# Reading the interface of a minibinder against pantetheine-phosphate adenylyltransferase

Our target is pantetheine-phosphate adenylyltransferase from Nitrososphaerota, an enzyme of coenzyme A biosynthesis. The site we are looking at is built from helices and loops, and it mixes aromatic and aliphatic side chains with charges of both signs. Against it lie two helices of an 89-residue minibinder.

Here is the target sequence: MMSKYKRGAVGGTFDILHMGHKHLLETTFQISDEVIIGVSSDNFVNKLNKTVINNYENRIKNIEYFIKSTFLNIPYNIYKLDDYFGPASFLDNIDVIVLTSENSHRLDSLNDERKSRGLSRLNGEIIELLNAKDGLPISTTRIKKGIIDSNGNSLI

And here is the starting binder: MSDEWFKKIYLFFKKDMLNFVEDGKELLSEKRKGNGNKSLILQFKDDNRELFNDFRLAVEDEGGELPKKYLKEIEAIYAEIQKLIKEWE

Folding the sequences together gives this model.
């Protein structure tokens, strides 16, 4: 009935919503009674000189389509991220942040920032990256470079 | 044919890694002007490491001497990026 955590957080740019992103979101919704999703703003992306295919509005649209078609009645809020830390660094009612093994070091950075603000440490739920059909992790970079599609099928 | 295809992969990754070098230089320049941004450097560290790891894993899957040679070249660029980060920090 009740999930392991009351409020879980997850974040990313979510430029091309691929199966790895879907797995990350699924895990977060499965272990949380409600979810906070941080999504990088176009301004933050531009300051990093990152090339994205989808602007913020389209990235949000794709995320919400997936969530509404996949999860029933689990509350969520989307926060626009203008920095690395986001709401996980300042809200005291977030119980867990869900991360991949590739970015699990973010937990330490977030907890350092929380300590400087006088907040308790976050728990981290670390999941493994999903592999594409070629045995390597699904990533937006590999999709953008034409190595795999968003479902992890090899294109070469 | 496998070599020609993997060379295209290598060149795409090399271009992006070299762009990270230029981005790192800009971040360091801004830091030296007093405009350092902790969020930007932290995200920069995550992004270039992700790109490097994607290429390293592609080399491991492909195998062979030519991909390993390409990896050494990318490792050198990645080391330059890490040096820029250390100077920023």
């Amino acid at each position: 009935m009740m999930s392991k955590y009351k409020r879980g957080a997850v974040g990313g740019t979510f430029d091309i919503l691929h199966m790895g992103h879907k797995h990350l979101l699924e895990t977060t919704f499965q272990i949380s009674d409600e979810v906070i999703i941080g999504v990088s703003s176009d301004n933050f992306v531009n300051k990093l000189n990152k090339t994205v295919i989808n602007n913020y509005e389209n990235r949000i649209k794709n995320i919400e389509y997936f969530i509404k078609s996949t999860f029933l009645n689990i509350p969520y809020n989307i926060y626009k991220l203008d920095d690395y830390f986001g709401p996980a660094s300042f809200l005291d009612n977030i119980d867990v942040i869900v991360l991949t093994s590739e970015n699990s070091h973010r937990l330490d950075s977030l907890n350092d920032e929380r300590k400087s603000r006088g907040l308790s440490r976050l728990n981290g739920e670390i999941i493994e990256l999903l592999n594409a059909k070629d045995g390597l992790p699904i990533s937006t970079t590999r999709i953008k470079k034409g190595i795999i599609d968003s479902n992890g099928n090899s294109l070469i | 044919m496998s070599d020609e295809w993997f060379k295209k992969i290598y060149l795409f990754f090399k271009k992006d890694m070299l762009n990270f070098v230029e981005d790192g230089k800009e971040l360091l320049s801004e830091k030296r002007k007093g405009n350092g941004n902790k969020s930007l450097i932290l995200q920069f560290k995550d992004d270039n490491r992700e790109l490097f790891n994607d290429f390293r894993l592609a080399v491991e899957d492909e195998g062979g001497e030519l991909p390993k040679k390409y990896l050494k070249e990318i490792e050198a660029i990645y080391a330059e990026i890490q040096k820029l980060i250390k100077e920023w920090e």

Every structure we discuss is computed, and every change in binding is a prediction rather than a measurement. We compare each mutant with the reference, meaning the best design so far, and we begin with the starting binder in that role.

## The second helix and the surface around target Tyr84

Let's take Gln43Leu, in the binder's second helix. The predicted effect is strongly negative. In the reference, Gln43 rests against target Phe44, Leu48 and Tyr84, neighbours that might seem ideal for leucine, yet the mutant cannot be placed on the target with confidence. Target Lys50 and Arg106 are also close, so the polar tip of glutamine may matter here.

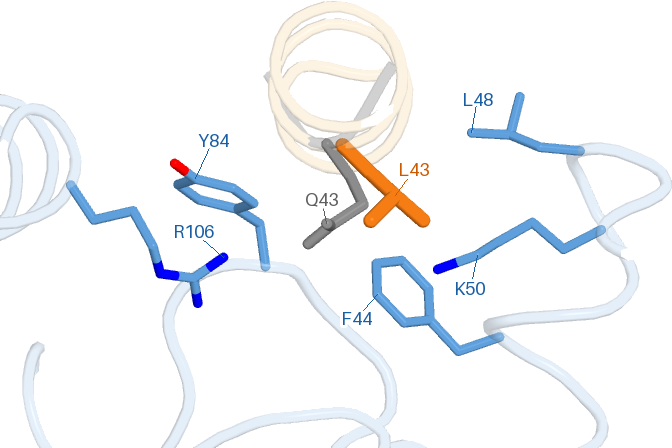
Binder Gln43Leu beside target Phe44, Leu48, Lys50, Tyr84 and Arg106, with the old side chain in gray, the new one in orange and the target residues in blue. Throughout, dashed lines are the polar contacts of just the one model drawn; the discussion ignores those that don't recur across predictions.

One turn along the helix we have Asp46Gly, and its predicted effect is also heavily negative. The aspartate lies against target Tyr84 and His105, hydrogen bonds to both, and forms a salt bridge with target Arg106. With glycine, no reliable complex emerges. Glycine can supply none of those side-chain interactions, and its flexibility may weaken the helix too.

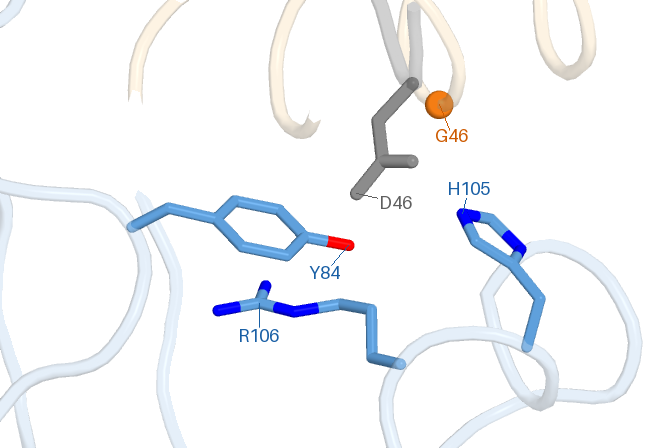
Binder Asp46Gly with target Tyr84, His105 and Arg106.

Now a pair, Leu42Glu with Leu51Tyr, which has a large negative effect on predicted binding. Binder Leu42 normally sits against the rings of target Tyr84 and Phe85, while Leu51 only grazes target Thr141. The mutant's position on the target is uncertain. Pressing a carboxylate against aromatic rings is plausibly costly, but we cannot separate that from the effect of the tyrosine.

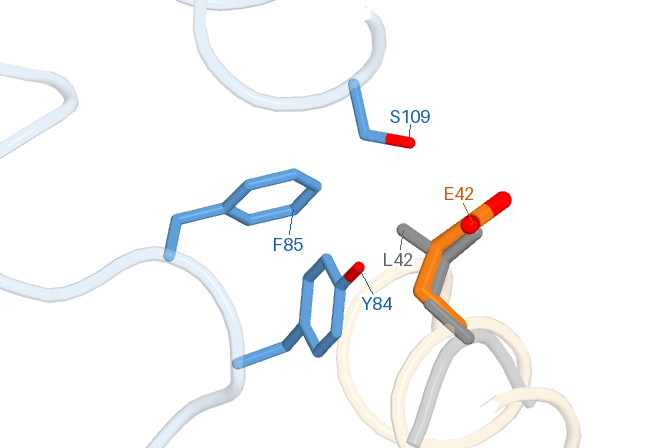
Binder Leu42Glu with target Tyr84, Phe85 and Ser109.

For Glu50Ser, the predicted effect is about neutral, and we keep the reference. Binder Glu50 touches target Glu102, putting two negative charges close together. Serine replaces that pairing with a hydrogen bond to the same residue. This sounds like better chemistry, and the contacts do not explain why it brings no clear gain.

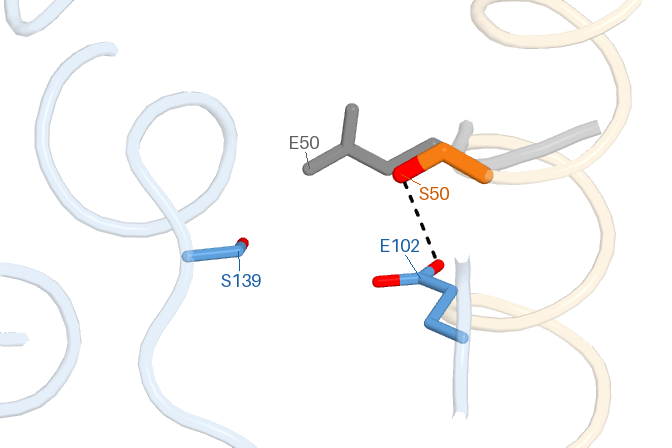
Binder Glu50Ser with target Glu102 and Ser139.

Combine Ser39Arg with Leu51Trp, and the predicted effect is sharply negative. Binder Ser39 nestles among target Phe44, Asp83 and Tyr84 and hydrogen bonds to the Tyr84 backbone, whereas Leu51 hardly reaches the target. We get no trustworthy arrangement for this mutant. Arginine may be too long for the serine's space, although the bulky tryptophan could also be responsible.

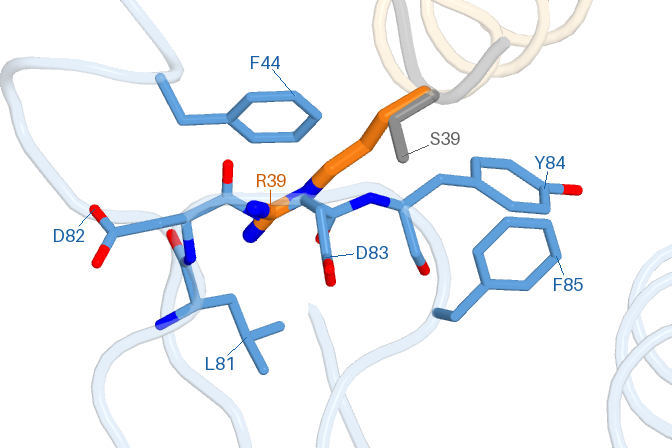
Binder Ser39Arg, laid onto the earlier design's pose, with target Phe44, Asp83, Tyr84 and Phe85.

Ser39Trp together with Asp47Asn likewise has a strongly negative predicted effect. One mutation puts a large ring system where the serine fits, and the other removes the charge behind binder Asp47's salt bridge to target Lys50. Either could explain why the binder no longer settles convincingly on the site.

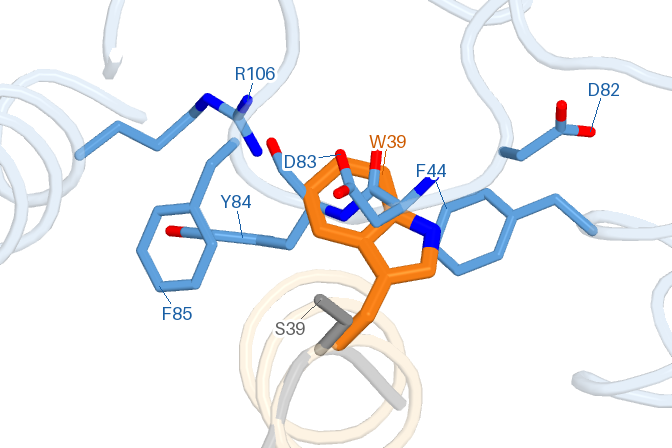
Binder Ser39Trp, laid onto the earlier design's pose, with target Phe44, Asp83, Tyr84 and Phe85.

What about Gln43Phe? The predicted effect is negative by a wide margin. In principle, a ring could join target Phe44, Leu48 and Tyr84, the residues that glutamine touches, but no dependable complex results. Both an aliphatic and an aromatic replacement have now fared badly, which suggests that hydrophobic contact alone does not satisfy this position.

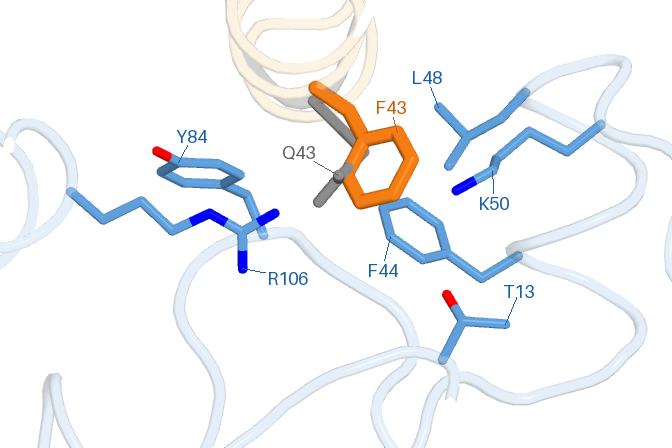
Binder Gln43Phe with target Phe44, Leu48, Lys50, Tyr84 and Arg106.

The next mutant carries Phe12Asn in the first helix and Ser39Phe in the second, and we see a large negative predicted effect. In the reference, Phe12 leans on target Lys145 and Ser39 holds the backbone of target Tyr84. The mutant has no well-defined placement. Three large replacements for Ser39 have now accompanied poor outcomes, consistent with a tight space, though each comes with a second mutation.

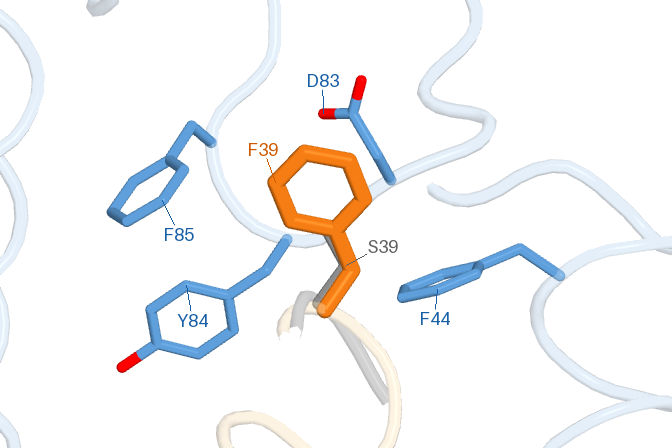
Binder Ser39Phe with target Phe44, Asp83, Tyr84 and Phe85.

## Along the second helix, between target Leu136 and Phe85

Farther down the second helix, Asp61Asn has a positive predicted effect, and this mutant becomes the reference. Both side chains touch target Leu136, so that contact does not account for the difference. Notice, though, that target Asp134 is nearby. Asparagine keeps roughly the shape of aspartate without its charge, and so it may relieve some repulsion.

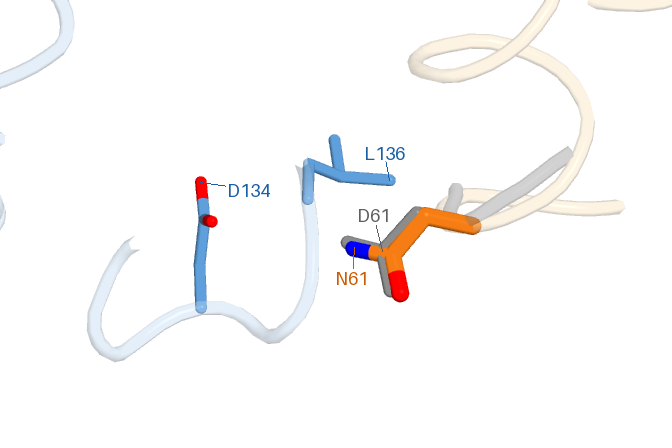
Binder Asp61Asn with target Asp134 and Leu136.

With Asn61 carried forward, we come to Phe13Leu plus Gln43Glu. The predicted effect is negative, so neither is kept. Binder Phe13 lies against target Thr141 and Lys145, while leucine there makes no lasting contact. Glu43 keeps the glutamine's three packing partners and adds salt bridges to target Lys50 and Arg106.

Elsewhere, however, binder Asp47 stops packing against target Lys50, and binder Asp54 loses its hydrogen bond to target Ser139. The losses may outweigh the new salt bridges, but we cannot assign the result to either mutation alone.

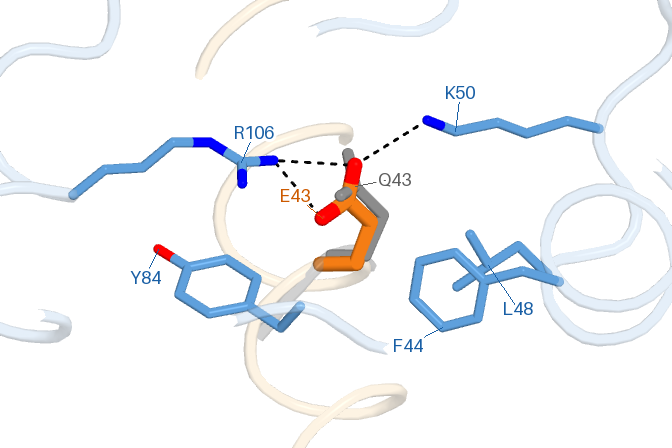
Binder Gln43Glu with target Phe44, Leu48, Lys50, Tyr84 and Arg106.

Leu42Pro comes out strongly negative in its predicted effect. It removes the leucine that covers target Tyr84 and Phe85, and the complex can no longer be modelled with confidence. Proline also lacks the backbone amide hydrogen that a helix uses, so the damage may involve both the packing and the helix beneath it.

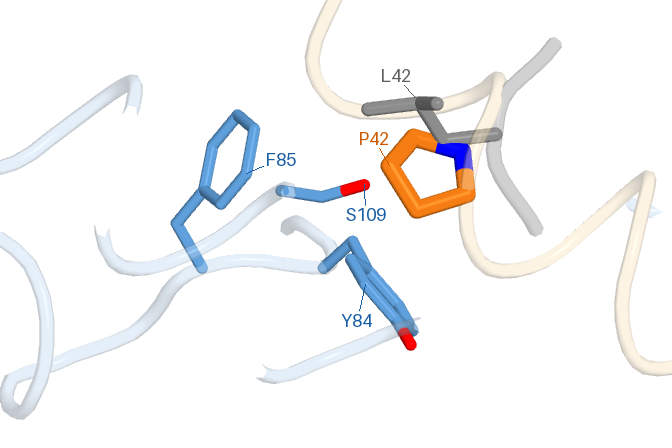
Binder Leu42Pro with target Tyr84, Phe85 and Ser109.

When Ile9His and Asp47Trp come together, the predicted effect is again very negative. Binder Ile9, in the first helix, has no consistent target partner in this reference, while Asp47 pairs with target Lys50. The mutant finds no convincing fit. Trading a salt bridge for a bulky ring is a reasonable suspect, but the histidine may contribute as well.

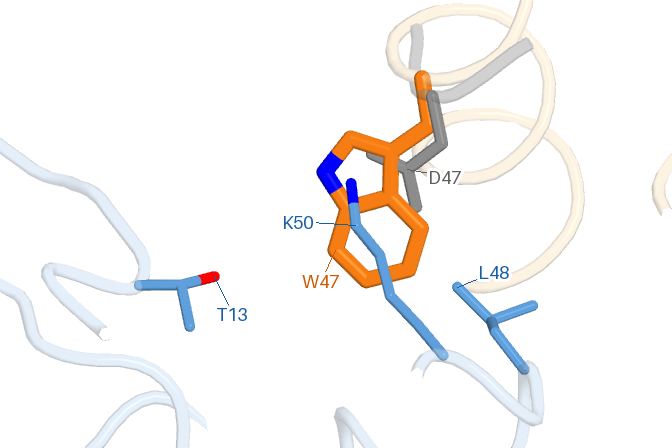
Binder Asp47Trp with target Thr13, Leu48 and Lys50.

Next is Asn61Lys. Its predicted effect is positive, and lysine takes over in the reference. Where asparagine touches only target Leu136, lysine also lies against target Asp134 and hydrogen bonds to its backbone. The ranking at this position now rises from acidic to neutral to basic. That fits a preference for positive charge near Asp134, perhaps helped by longer reach, although no salt bridge appears.

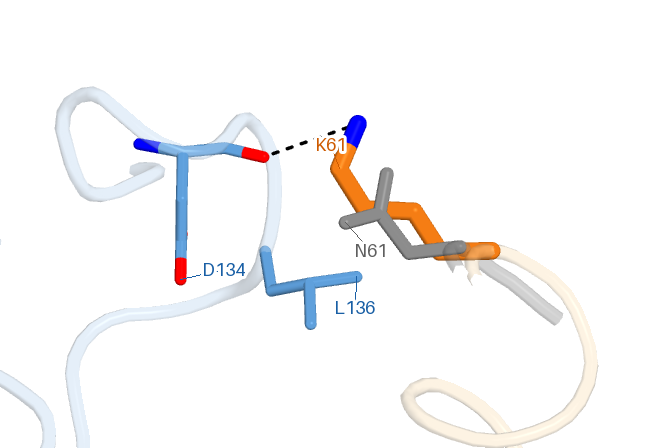
Binder Asn61Lys with target Asp134 and Leu136.

With Glu50Arg, the predicted effect is negative, and the glutamate stays. Arginine ends the like-charge pairing with target Glu102 and still touches that residue, but gains no salt bridge. Recall that serine here makes little difference. Taken together, these mutants suggest that the apparent repulsion costs little, though the contacts leave arginine's disadvantage unexplained.

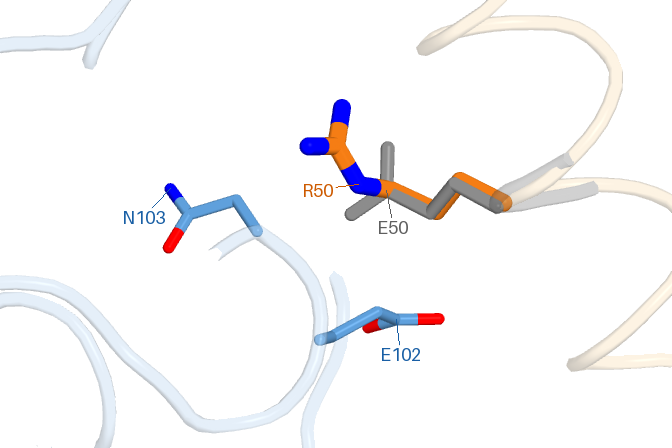
Binder Glu50Arg with target Glu102 and Asn103.

## The surface around target Lys145

Over on the first helix, Phe12Ser has a strongly positive predicted effect and joins Lys61 in the reference. Phenylalanine simply rests against target Lys145. Serine keeps that contact and adds two kinds of hydrogen bond to the lysine, one of them involving backbone. On the second helix, binder Arg49 also regains a hydrogen bond to the backbone of target Glu102 that is present in the starting design. A plausible reading is that a small polar side chain lets the binder seat itself more closely.

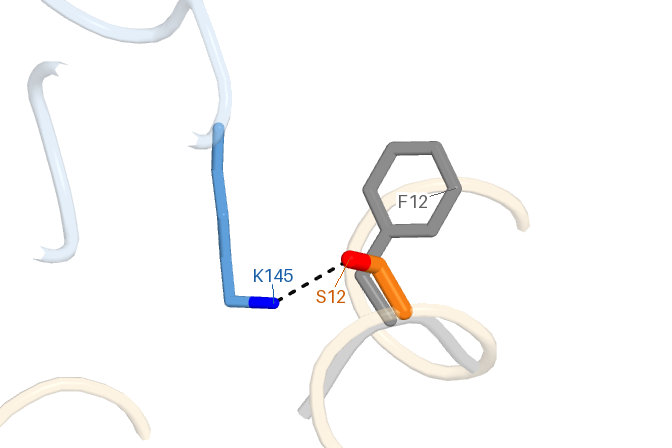
Binder Phe12Ser with target Lys145.

For Trp5Ile with Leu51Glu, the predicted effect is positive, and both are carried forward. Binder Trp5 touches target Ile156 in the starting design but has no stable contact in the current reference. Isoleucine does reach Ile156, and binder Ile9 now joins it there.

Meanwhile, Leu51 only brushes target Thr141 and Lys145, whereas glutamate sits against the threonine and forms a salt bridge with the lysine. Better hydrophobic packing and a new charge pair could both help, and this mutant cannot tell us their shares.

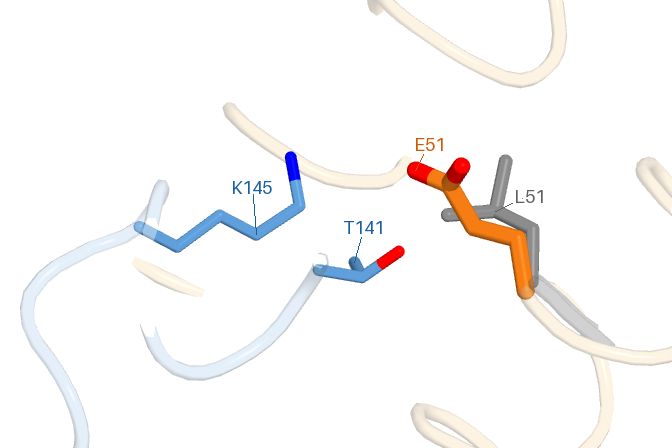
Binder Leu51Glu with target Thr141 and Lys145.

## The interface as a whole

That mutant is our best design overall. It differs from the start by Trp5Ile, Phe12Ser, Leu51Glu and Asp61Lys. Their combined predicted effect is strongly positive, and the interface is modelled with confidence.

Here is its sequence: MSDEIFKKIYLSFKKDMLNFVEDGKELLSEKRKGNGNKSLILQFKDDNREEFNDFRLAVEKEGGELPKKYLKEIEAIYAEIQKLIKEWE

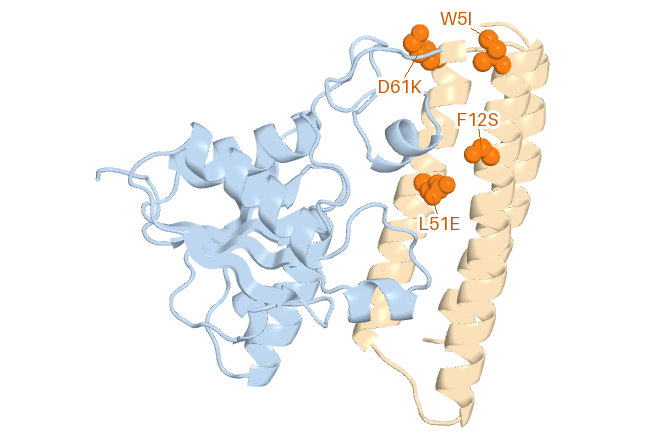
The whole final complex, with the target in pale blue, the binder in pale orange and the side chains that differ from the start as orange spheres.

So what does this target want from a binder? The predictions favor a second helix that keeps its close fit around target Tyr84. Single mutations support glutamine at binder position 43, aspartate at 46 and leucine at 42. Paired mutations suggest, less directly, a small hydrogen-bonding residue at 39 and an aspartate at 47 facing target Lys50.

Beyond that patch, the predictions favor lysine at binder position 61, beside target Asp134, and serine at 12, hydrogen bonded to target Lys145. Binder Phe13 and Asp16 also engage that lysine. Glutamate at binder position 51 and isoleucine at 5 are favored as a pair, meeting target Lys145 and Ile156 respectively.

The same predictions argue against glycine at binder position 46, proline at 42, leucine or phenylalanine at 43, arginine at 50, and probably bulky side chains at 39 and 47.